User: The target is an OB-fold domain-containing protein from Listeria, possibly just one domain of it: MNLFLDGGAFSLYEYIKGTVTDISPEYIVIETGHIGYQIITGNPFSFSSLEGKETKVYLYQHVREDNISLFGFQTSEERYLFKKIAWRVWNWTEKCIGDYCCG
The starting design is a 92-residue minibinder: MKDLIRLAQRLFQTDDPEEALEELEEEVKKMAEEDPENIPDIVEFLATHFFSYGGVNKEEAEELLEADSPAEMLEELLEAMRERVKKLKKEA

Backbone model:
Amino acid sequence: MNLFLDGGAFSLYEYIKGTVTDISPEYIVIETGHIGYQIITGNPFSFSSLEGKETKVYLYQHVREDNISLFGFQTSEERYLFKKIAWRVWNWTEKCIGDYCCG
Amino acid sequence: MKDLIRLAQRLFQTDDPEEALEELEEEVKKMAEEDPENIPDIVEFLATHFFSYGGVNKEEAEELLEADSPAEMLEELLEAMRERVKKLKKEA
């Protein structure tokens, strides 16, 4: 596995468990180990009832030129569907014959 | 992409989400027309903001995956976003 293809270590971030400490229109903050992680989600206000509580969020790390973003999903299935869409669009002209696209 | 981030943030902060979505769509289509190589970034960005945490619809994902081109997938994604914005407005 090439460490640089997925924007991080060859092991990926699977999920985070921590306390929801801040909710904004585009993201939430989950704090674990005295570090607050900004996690982008399509529905941040759905976490309003979870503020102050331990929460588990599945993560996708996206690395761009000078930007590293963490995107959050409620379930591993939601993240899986997203990864299939992202993989499909980035590998549209790839040889899916030998490279079934993980999806 | 900085412009897309600003427009997407406006979508969640405005009293008129349909107008904000139209502005986002206009910018997205302009970027795709200027350089079709932008389409993967655009789709990934929109899908992440639209589908993450409680937002995925399996039927929508299947339709997106059946698209015949990146441009068609983008159009289907934009259509799905339009339908959700209309639904949110009626529930408000």
Where do they meet?

Advisor: All structures and binding outcomes here are computed by a model, not measured. The binder's third helix lies across a largely nonpolar target surface formed by F71, F73, F82, I85, V89 and W90. Target Y60, H62 and R64 supply polar partners on one side, and the target loop around G42 borders another. The binder's fourth and fifth helices reach target L81, K84, R88 and W92. Each round is compared with the reference, meaning the leading design at that point.

User: What does A47E, in the binder's third helix, do?

Advisor: Predicted affinity falls. The alanine rests against target F82, whereas the glutamate variant cannot be placed reliably. Burying a charge beside that ring is probably costly.

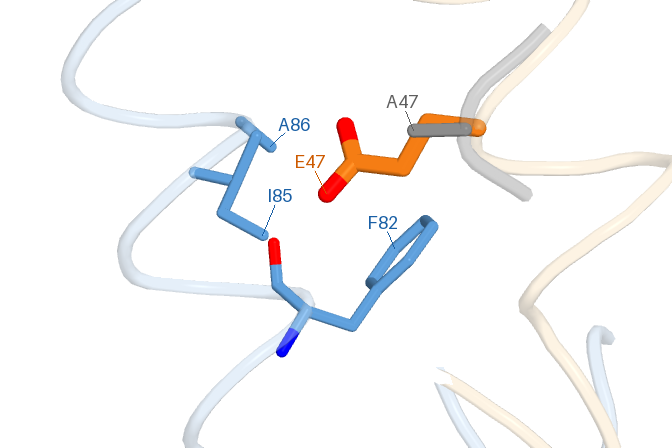
A47E near target F82, I85 and A86, with the old side chain gray, the new one orange and target residues blue. Dashes in these pictures mark polar contacts in a single prediction; a bond that most other predictions lack is treated as absent in the text.

User: And A47L?

Advisor: Predicted affinity is essentially unchanged. Leucine keeps the contact with target F82 and adds I85, A86 and V89, while binder E44 loses its hydrogen bond to target Y60. The position seems to tolerate extra nonpolar bulk without profiting from it.

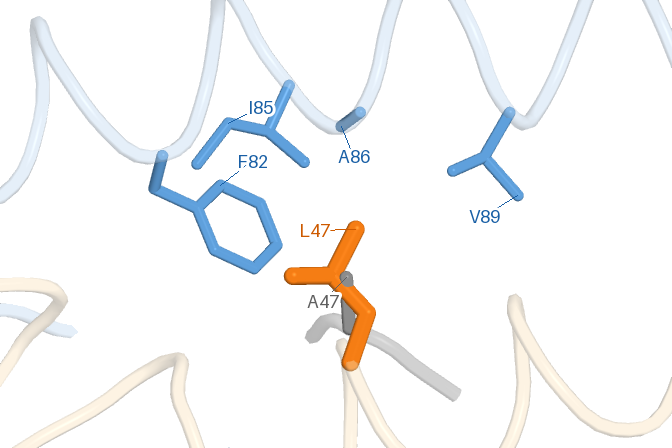
A47L with target F82, I85, A86 and V89.

User: How about P40Y, earlier in that helix?

Advisor: It comes out level in the prediction. Proline touches target V89 and W90; tyrosine reaches W92 and T93 instead. Binder E44 also loses hydrogen bonds to target Y60 and H62, so gains and losses may cancel.

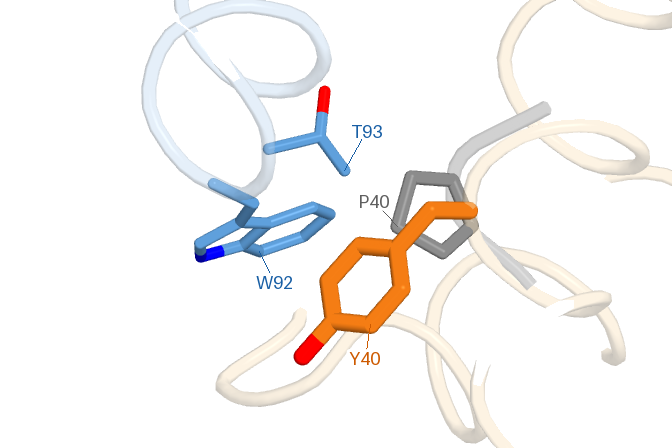
P40Y with target W92 and T93, the old binder superimposed on the new pose.

User: What happens with F12V in the first helix?

Advisor: The calculation has no real preference. Phenylalanine only grazes target P25 and G42, and valine settles against N43. The large ring apparently contributes little in this pose.

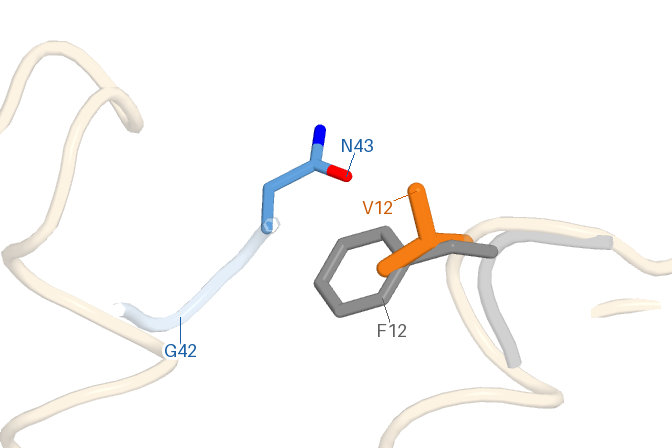
F12V with target G42 and N43, the old binder superimposed on the new pose.

User: What about Y53H, in the loop after the third helix, together with L64Q in the fourth?

Advisor: The pair is predicted to destabilize the complex. Binder Y53 lies against target F47, F73 and Q74 and makes a backbone hydrogen bond with G72, while binder L64 just brushes target I85. The variant has no dependable pose. Both substitutions reduce nonpolar character, but neither can be blamed individually.

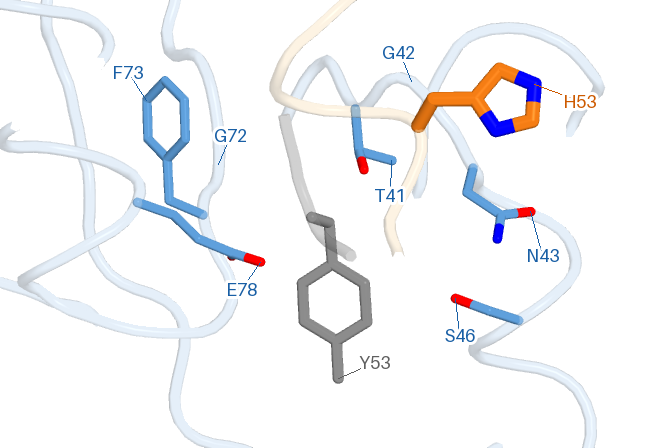
Y53H near target G42, G72, F73 and E78, the variant overlaid on the earlier design's pose.

User: Back in the third helix, what does V43K do?

Advisor: Predicted affinity falls sharply. Valine makes a nonpolar contact with target V89, and with lysine the model finds no convincing arrangement. A long, charged side chain likely suits this greasy spot poorly, and nearby target R64 may repel it.

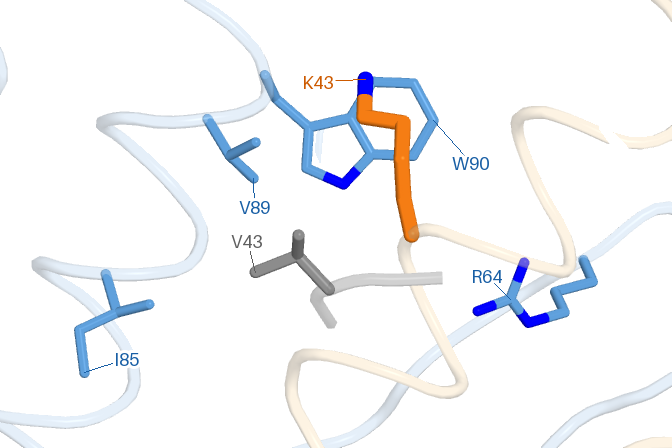
V43K near target R64, I85, V89 and W90, the variant overlaid on the earlier design's pose.

User: And V43F combined with E44K?

Advisor: That combination is disfavored by the calculation. In the reference, binder V43 meets target V89, and E44 hydrogen-bonds to target Y60, H62 and W90 and forms a salt bridge with R64. The variant's placement is uncertain. Lysine could repel that arginine, or phenylalanine could crowd target V89; this round cannot separate the two.

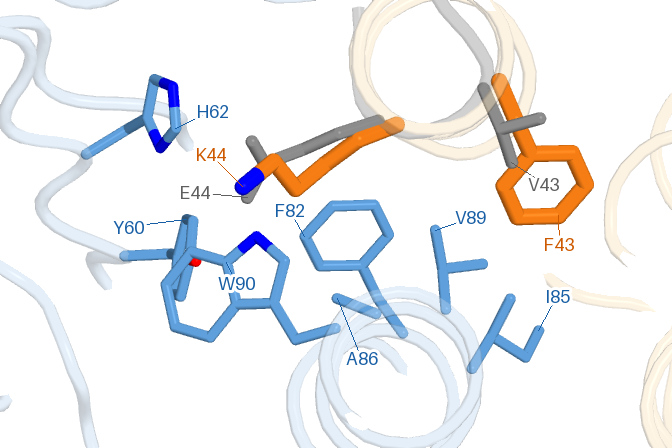
V43F and E44K with target Y60, H62, V89 and W90.

User: How do S52N and Y53Q fare together?

Advisor: They leave predicted affinity about where it was. Binder S52 hydrogen-bonds to the target G42 backbone and touches F73. Asparagine stays against both, with hydrogen bonds now to target T41 and the G72 backbone. Glutamine keeps none of the tyrosine's steady contacts, so the new bonds may be offsetting that loss.

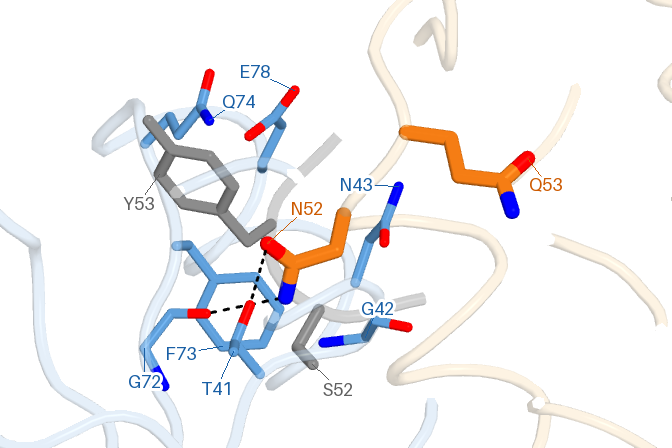
S52N and Y53Q with target T41, G42, G72 and F73.

User: What about E44S with T48L, a helical turn apart?

Advisor: This pair comes out ahead in the prediction and becomes the reference. Serine gives up the glutamate's bonds to target Y60, H62 and R64, keeps a hydrogen bond to W90 and touches F82. Where threonine reached target F71 and F82, leucine also reaches T41, G42 and F73.

The pose shifts too. Binder H49 now hydrogen-bonds to the target G42 backbone, S52 loses its own bond there, and Y53 leaves target F47. Leucine plausibly fills the aromatic patch better, although the credit belongs to the pair. The glutamate's polar network appears dispensable in this pose.

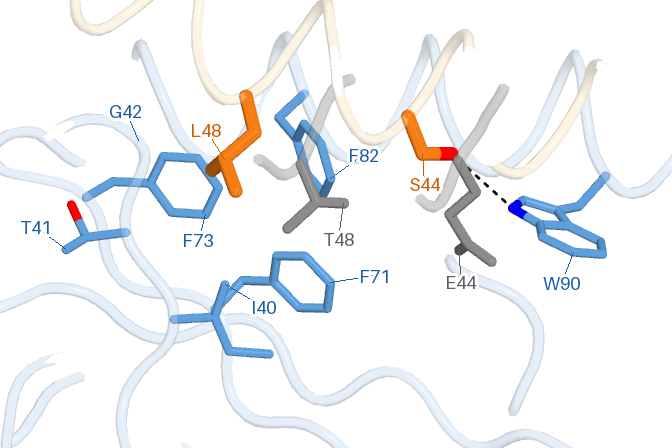
E44S and T48L with target T41, G42, F71, F73, F82 and W90.

User: From that reference, what does S44W do?

Advisor: It is predicted to destabilize the complex. Tryptophan reaches target H62, F71 and A86 as well as F82, but lacks the serine's hydrogen bond to W90. Binder P40 and D41 also lose contact with target W90, which suggests that the rigid ring disturbs the fit around it.

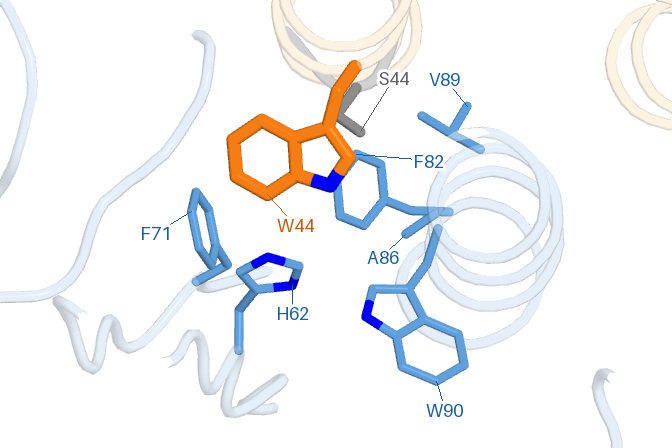
S44W with target H62, F71, F82, A86 and W90.

User: And S44M?

Advisor: Predicted affinity rises, and M44 joins L48 in the reference. Methionine also forgoes the serine's hydrogen bond, yet it nestles among target H62, F71, F82 and A86 while staying against W90. Its slimmer, flexible chain probably fills the pocket without displacing its neighbors.

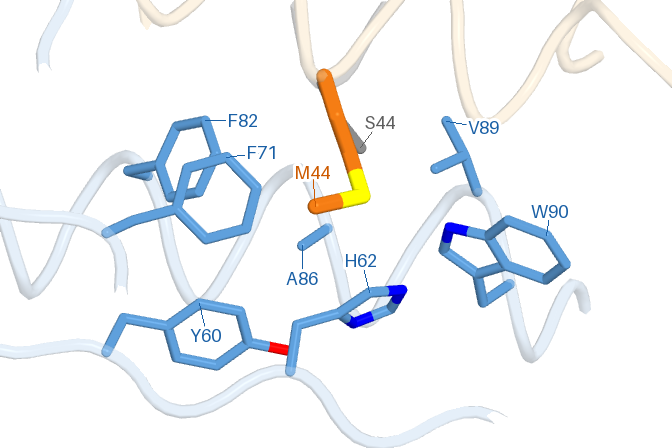
S44M with target H62, F71, F82, A86 and W90.

User: What does L65V do in the fourth helix?

Advisor: It comes out behind in the prediction. Both side chains touch target K84, I85 and R88, so the contacts offer no explanation. Valine's shorter reach or weaker helix preference might matter.

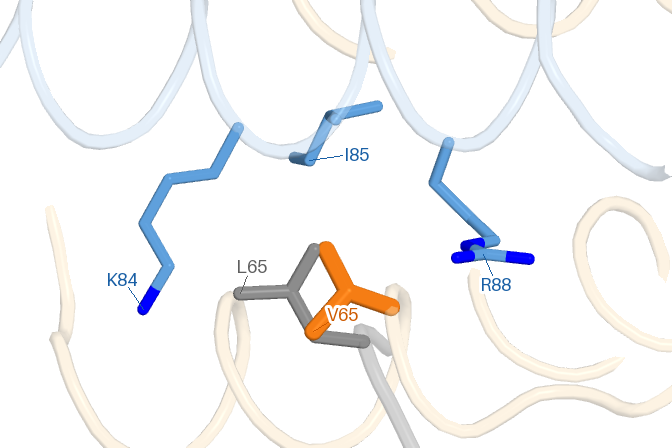
L65V with target K84, I85 and R88.

User: What about S52N on its own?

Advisor: The calculation disfavors it. Serine now simply rests against target G42, and asparagine adds N43 without the hydrogen bonds it made alongside Y53Q. In the shifted pose, the larger amide may crowd the target loop with no bonding to compensate.

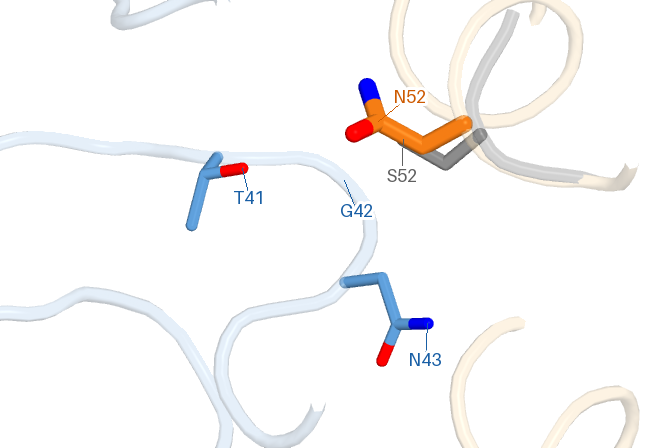
S52N with target T41, G42 and N43.

User: And H49N, also in the third helix?

Advisor: Predicted affinity holds steady, so the histidine stays. It touches target G42 and hydrogen-bonds to its backbone, whereas asparagine hardly reaches it. That bond seems to be worth little.

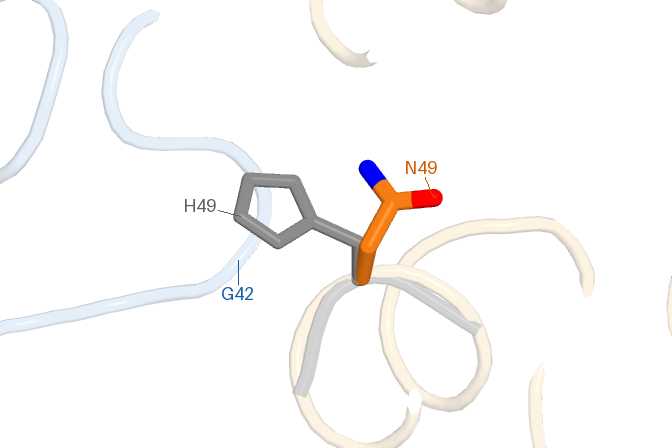
H49N with target G42.

User: How does Y53L fare in the binder's loop?

Advisor: It is predicted to stabilize the complex, and L53 is carried into the reference. Neither tyrosine nor leucine holds a lasting target contact in this pose, so the effect is presumably indirect. Binder Q9 gains a hydrogen bond to the target G42 backbone and F51 gains contact with target F73, while binder V56 leaves target E78. The loop may be letting its neighbors seat better.

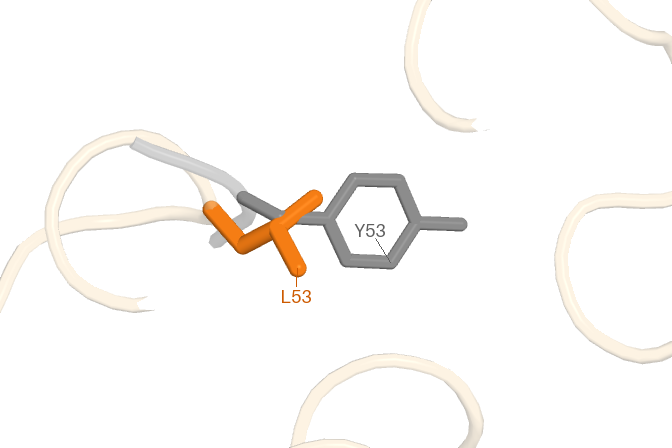
Y53L, with no target residue close enough to be drawn.

User: With L53 in place, what does S52N do?

Advisor: Predicted affinity falls. Asparagine again extends from target G42 to N43, and now binder Q9 loses its hydrogen bond to G42 and binder F12 its contact there. This fits the idea of limited room beside that loop.

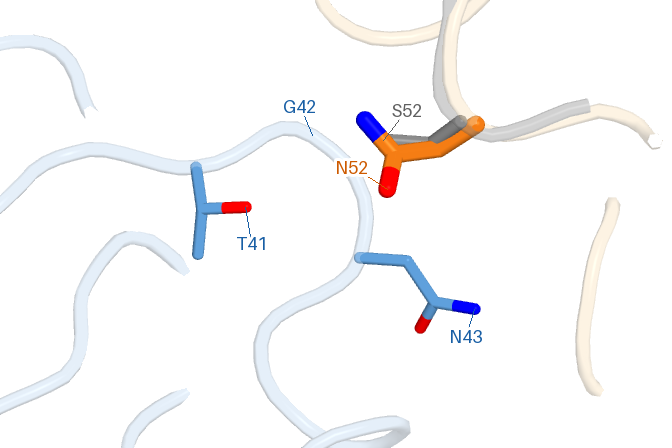
S52N with target T41, G42 and N43.

User: And S52N paired with A67V, in the loop after the fourth helix?

Advisor: The pair comes out behind in the prediction. Alanine only skims target R88 and W92, whereas binder V67 leans on W92 and makes a backbone hydrogen bond to R88. Asparagine touches target G42 and N43 as before, and the bond from binder Q9 is again missing. Valine does not rescue S52N, though its effect alone is unknown.

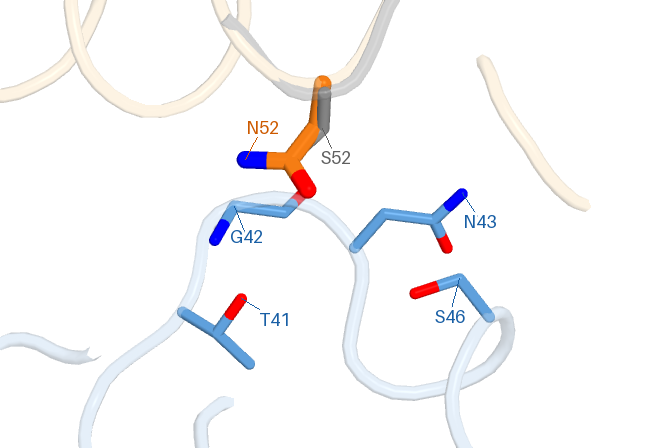
S52N with target T41, G42, N43 and S46.

User: Which design leads overall?

Advisor: The one carrying E44M, T48L and Y53L, which comes out far ahead of the start in the prediction and has a confidently modelled interface: MKDLIRLAQRLFQTDDPEEALEELEEEVKKMAEEDPENIPDIVMFLALHFFSLGGVNKEEAEELLEADSPAEMLEELLEAMRERVKKLKKEA

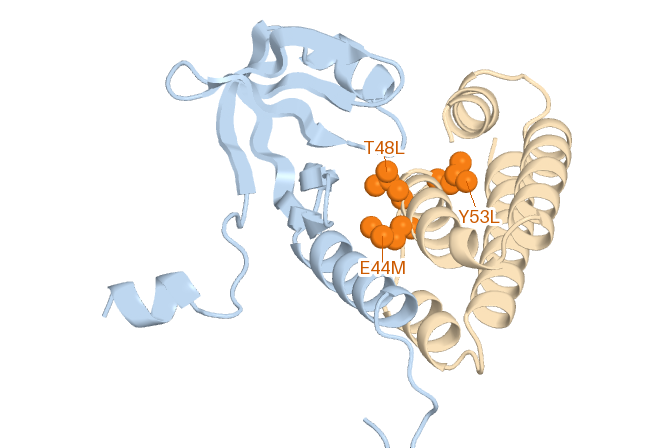
The whole final complex, with the target pale blue, the binder pale orange and side chains that differ from the start as orange spheres.

User: So what does this target want from a binder?

Advisor: The predictions favor a helix that presents well-fitted nonpolar side chains to target F71, F73, F82 and W90. At binder position 44 they prefer flexible methionine to serine or tryptophan. Leucine at 48, introduced only as part of a pair, spans the aromatic patch, and binder F51 extends the coverage to target L81 and I85. Binder P40, V43 and A47 line the same face, with D41 forming a salt bridge to target R64 at the edge.

Around that core, binder L65 and M73 lie against target R88 and its neighbors, and leucine is preferred to valine at 65. In the final pose the calculation favors small serine at binder 52, beside target G42, and leucine over tyrosine at 53. It disfavors lysine at 43, glutamate at 47, tryptophan at 44 and, in this pose, asparagine at 52. Extra contacts alone do not guarantee higher predicted affinity, especially when they cost neighboring residues theirs.